User: The target is a DUF5753 domain-containing protein from Actinomycetes, possibly just one domain of it: MEWARAARAGMRRLGDLHSITTYQRTTTFRIHEPAVLPGIVQTEAYQRRMLAWWYGFLNAPDDTEAVLAMRAQRTAVALHPSKRIAIVLGEQAVRTRRGTPEEHADQLSHLMSVARSPYVSVGIIPADAQRRAIASIGFWIFDEAAVALETPTAAIKVTRPNEIELYVELFNQLQAEAIYGHDARRLIAEVIARL

The starting nanobody is: QVQLQESGGGLVQAGDSLRLSCAASGRTFSIVAYGWFRQAPGKEREFVAASGANTYYADSVKGRFTISRNNAKNTVYLQMNSLKPEDTAVYYCVASPFQPSESTGYPNAYDYWGQGTQVTVSS

Where does it sit?

Advisor: Numbering runs sequentially along each chain. The nanobody's CDR3 lies across target strands and neighboring loops and helices. Binder F98 rests against target T28, R30, R84, A86 and F171, while binder S96, N108, A109 and D111 make polar contacts with target R84. All structures and rankings here are computed predictions, not measurements.

User: What does A33V/Y106I do to the nanobody?

Advisor: It ranks about level with the start, which remains the running best. CDR1 position 33 makes no lasting target contact either way. In CDR3, Y106 leans on target P118, which the smaller isoleucine only grazes. New contacts from binder R27 to target E144, and binder S30 and V32 to target N172, may offset that loss.

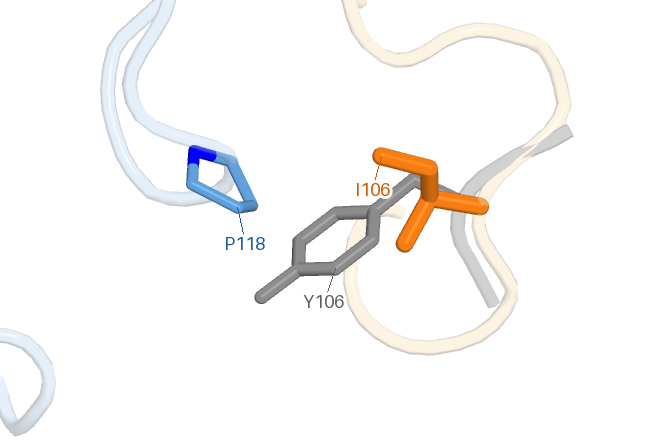
Y106I beside target P118, with the old binder overlaid on the new pose, the old side chain gray, the new one orange and target residues blue. These views use one predicted model apiece and draw its polar contacts as dashes; the discussion ignores those that don't recur across predictions.

User: What about S30T/F98R?

Advisor: This candidate ranks far lower, with no reliable predicted placement. CDR1's S30 only brushes target N172, but F98 is well packed. An arginine there would bring positive charge beside target R30 and R84, a plausible cause, though neither mutation appears alone.

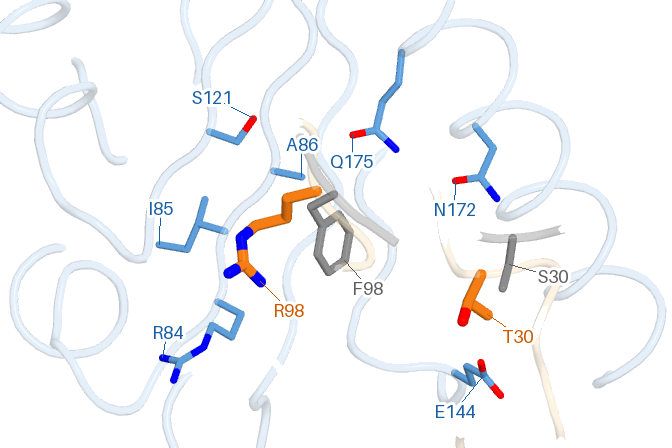
F98R and S30T, with target R84, A86, S121 and N172.

User: And S30G/Y56D/S101K?

Advisor: Far lower than the start, and its position on the target is uncertain. The original residues make only glancing contacts: S30 with target N172, CDR2's Y56 with target G181, and CDR3's S101 with the target loop around P118. Lysine might crowd that loop, but the contacts single out no cause.

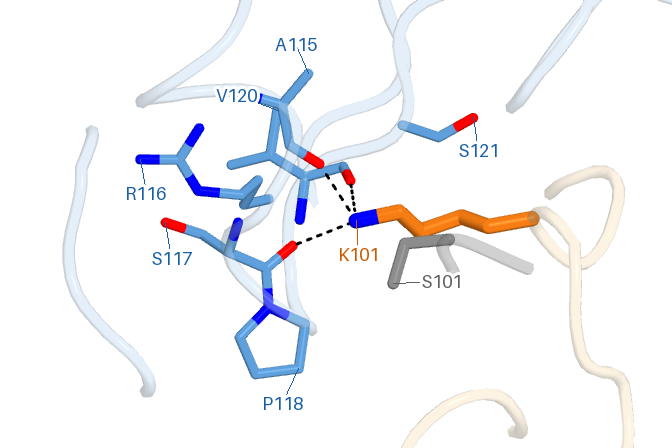
S101K, with target A115, S117, P118 and V120.

User: How does N54R/S96Y/Y106N fare?

Advisor: It ranks much lower and has no dependable pose. S96 hydrogen-bonds to target R84 and Y106 covers target P118, while CDR2's N54 skims target Y180 and G181. Enlarging the serine and removing the ring could each disturb CDR3.

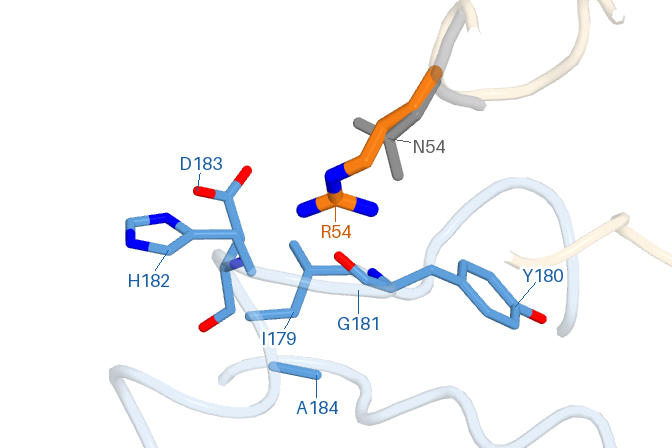
N54R overlaid on the earlier design's pose, with target Y180, G181 and H182.

User: What happens with R27F/A53W?

Advisor: The ranking falls a long way, and no clear binding arrangement emerges. CDR1's R27 lies at the fringe of target E144, and CDR2's A53 at the fringe of target Y180. Phenylalanine gives up a complementary charge, and tryptophan may be too bulky.

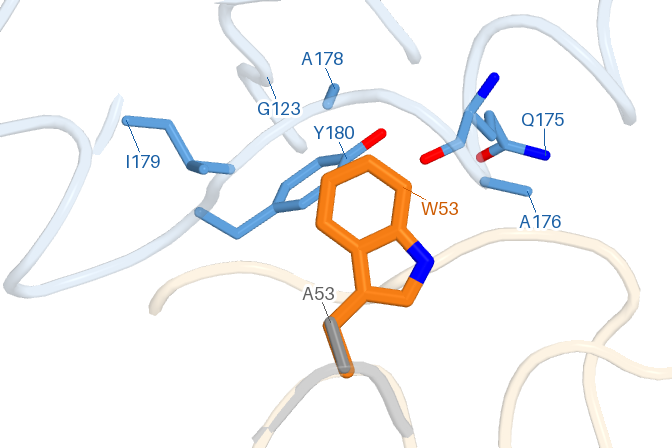
A53W overlaid on the earlier design's pose, with target Q175, I179 and Y180.

User: And S30Y/P97E/P100F?

Advisor: It ranks higher and becomes the running best. Binder Y30 reaches target V168 and E169 on a helix, where serine only brushed N172. E97 keeps proline's backbone hydrogen bond to target Q175 and adds a salt bridge to target R30. F100 lightly touches target Y180 and G181, where proline had no stable contact.

Elsewhere, binder R27 pairs with target E144, and the backbones of binder F29 and Q99 bond to target N172 and Q175, respectively. Added packing and charge pairing probably help, but the credit belongs to the three mutations together.

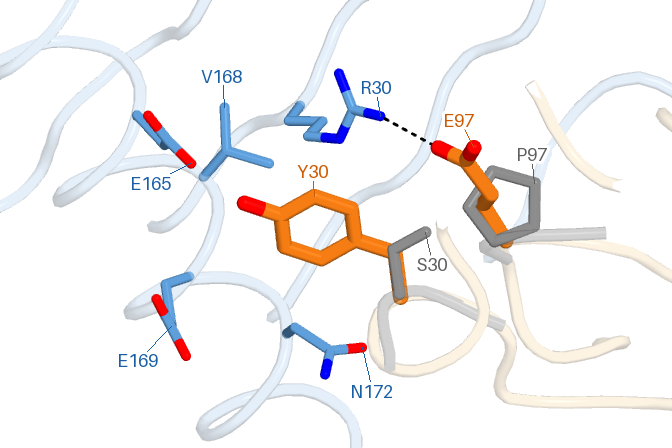
S30Y and P97E, with target R30, V168, E169 and N172.

User: What does R27W/Y30Q do?

Advisor: It ranks far below the running best, without a trustworthy pose. Tryptophan cannot make R27's salt bridge to target E144, and glutamine lacks the ring that lies on target V168 and E169. Either CDR1 loss could matter.

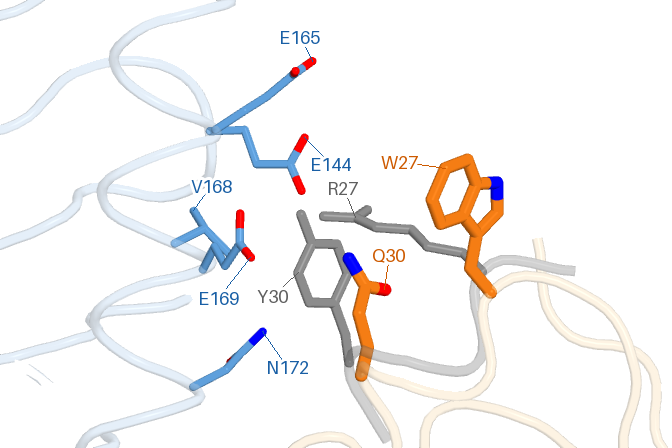
Y30Q and R27W, with target E144, V168 and E169.

User: How about A53G/N54Y?

Advisor: That ranks much lower, with the placement unresolved. In the running best, A53 sits against target Y180 and N54 hydrogen-bonds to that residue's backbone. Losing the methyl group and swapping the amide for a large ring may spoil a close fit.

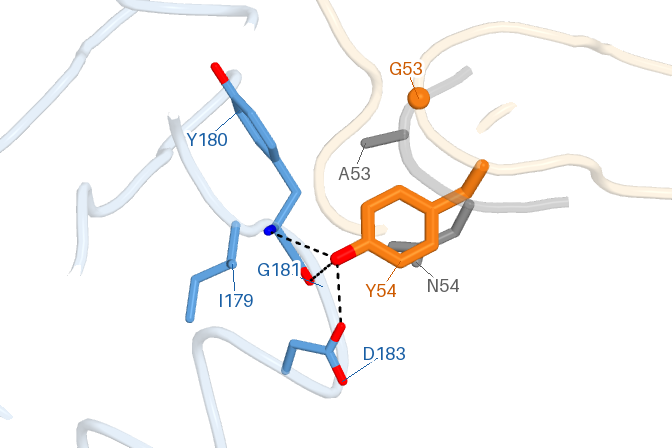
N54Y and A53G, with target I179, Y180 and G181.

User: What about F100Y?

Advisor: Far lower, and the complex is no longer predicted with confidence. This mutation adds only a hydroxyl, to a CDR3 ring that just grazes target Y180 and G181. The polar group may be poorly accommodated, but such light contacts do not explain the size of the drop.

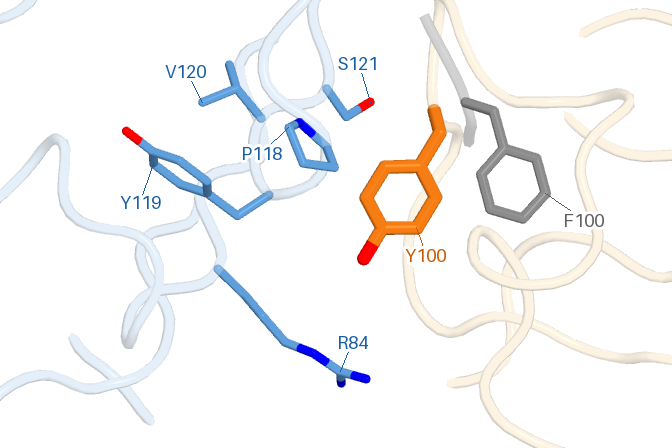
F100Y, with target P118, Y119, V120 and S121.

User: And S96D/F98W/A109F?

Advisor: The candidate ranks far lower and finds no convincing pose. All three CDR3 residues meet target R84: S96 by a hydrogen bond, F98 by packing and A109 through its backbone. Aspartate could in principle pair with arginine, but two larger side chains may overcrowd the area.

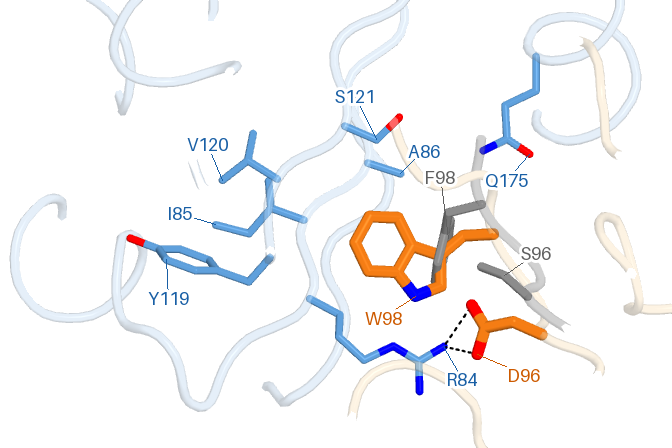
F98W and S96D, with target R84, A86 and S121.

User: What does N108G do?

Advisor: It ranks higher and takes over as the running best. N108 has only slight contact with target R84 in the preceding design, whereas G108 hydrogen-bonds to it through the backbone. Binder Y106 also gains packing on target Y119. Removing the asparagine side chain may let CDR3 settle more favorably.

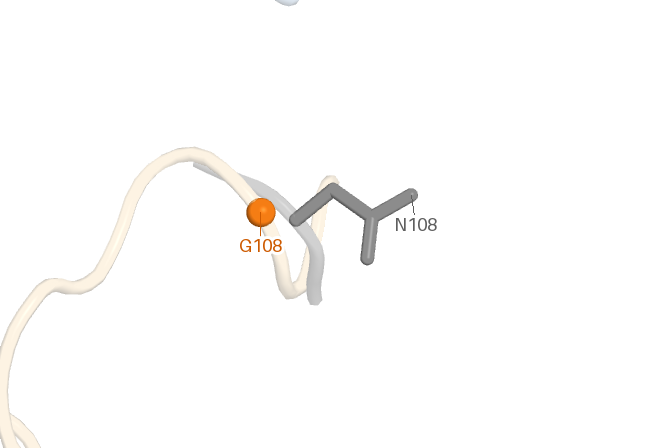
N108G, with no target residue near enough to draw.

User: How does F29S compare?

Advisor: Its rank is essentially unchanged, so the running best stays. F29 in CDR1 rests on target E169 and bonds to target N172 through its backbone, while serine merely brushes N172. Those contacts therefore seem dispensable here.

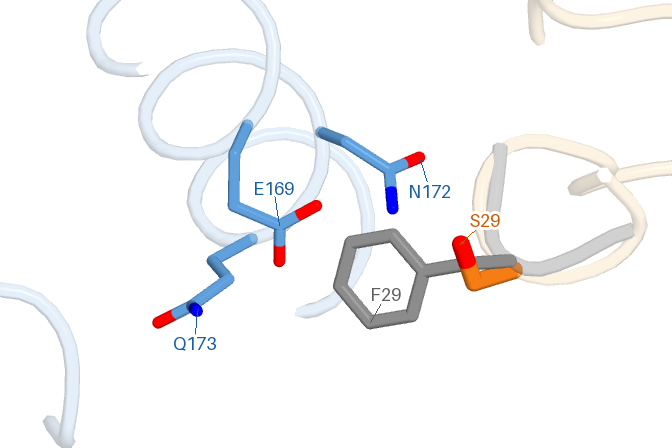
F29S, with target E169, N172 and Q173.

User: What about S101H/Y106I?

Advisor: It ranks much lower, with no well-defined placement. S101 now hydrogen-bonds to the backbone of target V122. Y106 bonds to the backbone of target P81 and covers target P118 and Y119. Histidine may not fit the serine's space. Y106I appears tolerated alongside A33V, but tyrosine has more contacts to lose in this design, so either mutation could be responsible.

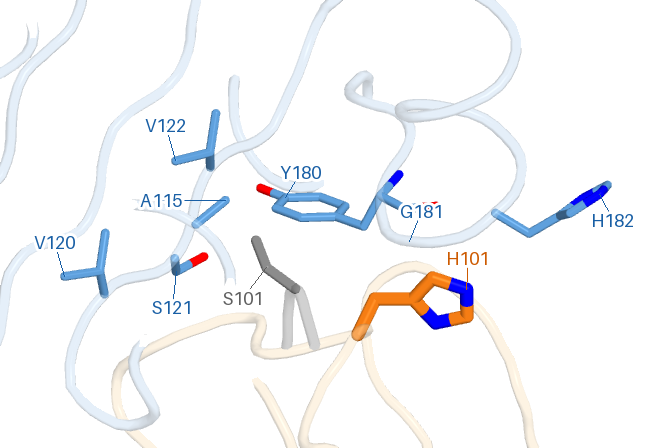
S101H, with target V120, S121 and V122.

User: And F29L/Y106R/A109R?

Advisor: This one lands far lower, its pose in doubt. Since serine can replace F29 on target E169, the CDR3 mutations are likelier causes. They remove Y106's ring from target P118 and Y119, and add positive charge where A109's backbone meets target R84.

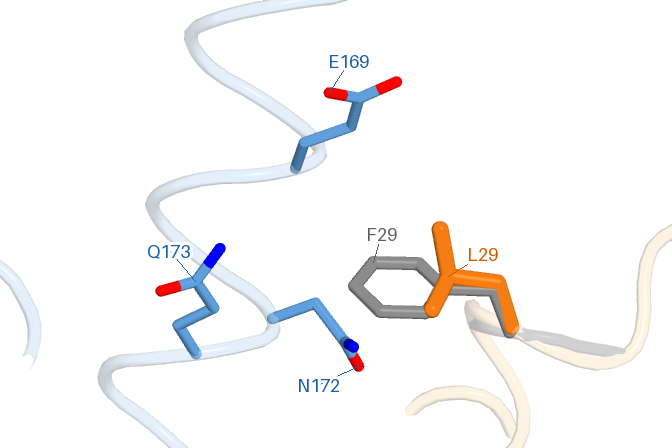
F29L overlaid on the earlier design's pose, with target E169, N172 and Q173.

User: What happens with G105N/G108P?

Advisor: It ranks higher, making it the running best. Position 105 has no persistent target contact before or after, and P108 only grazes target R84, losing glycine's backbone hydrogen bond. The contacts do not explain the gain. Proline may stiffen CDR3 in a useful shape, though its effect is not separated from that of G105N.

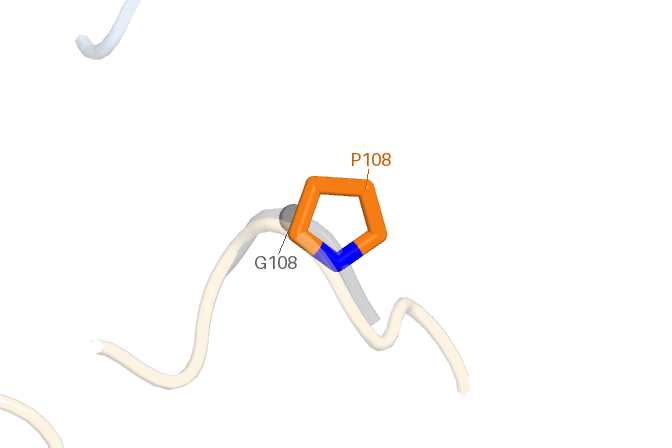
G108P, with no target residue near enough to draw.

User: Which design is best overall?

Advisor: The one carrying S30Y/P97E/P100F/G105N/N108P relative to the start. It ranks far higher than the starting nanobody, with a confidently predicted interface: QVQLQESGGGLVQAGDSLRLSCAASGRTFYIVAYGWFRQAPGKEREFVAASGANTYYADSVKGRFTISRNNAKNTVYLQMNSLKPEDTAVYYCVASEFQFSESTNYPPAYDYWGQGTQVTVSS

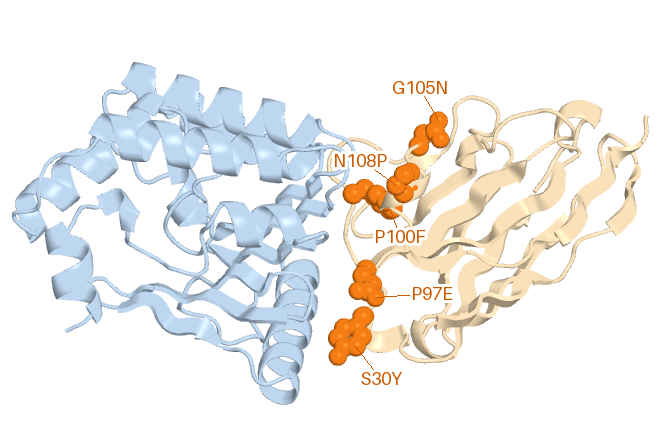
The whole final complex, with the target pale blue, the binder pale orange and side chains that differ from the start as orange spheres.

User: What does this target want from a binder?

Advisor: The predictions favor a CDR3 with phenylalanine at 98 against target T28, R30, R84, A86 and F171, and acidic residues meeting the target's arginines: binder E97 with R30, E102 with R185 and D111 with R84. Backbone hydrogen bonds support these, from binder E97 and Q99 to target Q175, binder Q99 to target S121, and binder A109 to target R84.

They also favor tyrosines that both pack and hydrogen-bond, binder Y30 at target E165, V168 and E169, and binder Y106 at target P81, P118 and Y119. Compact binder residues appear to suit the close spots, with A53 and N54 at target Y180 and S101 at target V122. Binder position 108 does well as glycine, or as proline alongside N105, while position 29 tolerates serine.

The clearest mutation to avoid is F100Y. The predictions also disfavor candidates with positive charge near target R84 or extra bulk at binder 53, 54, 96, 98, 101 and 109, though that evidence comes only from combined mutations.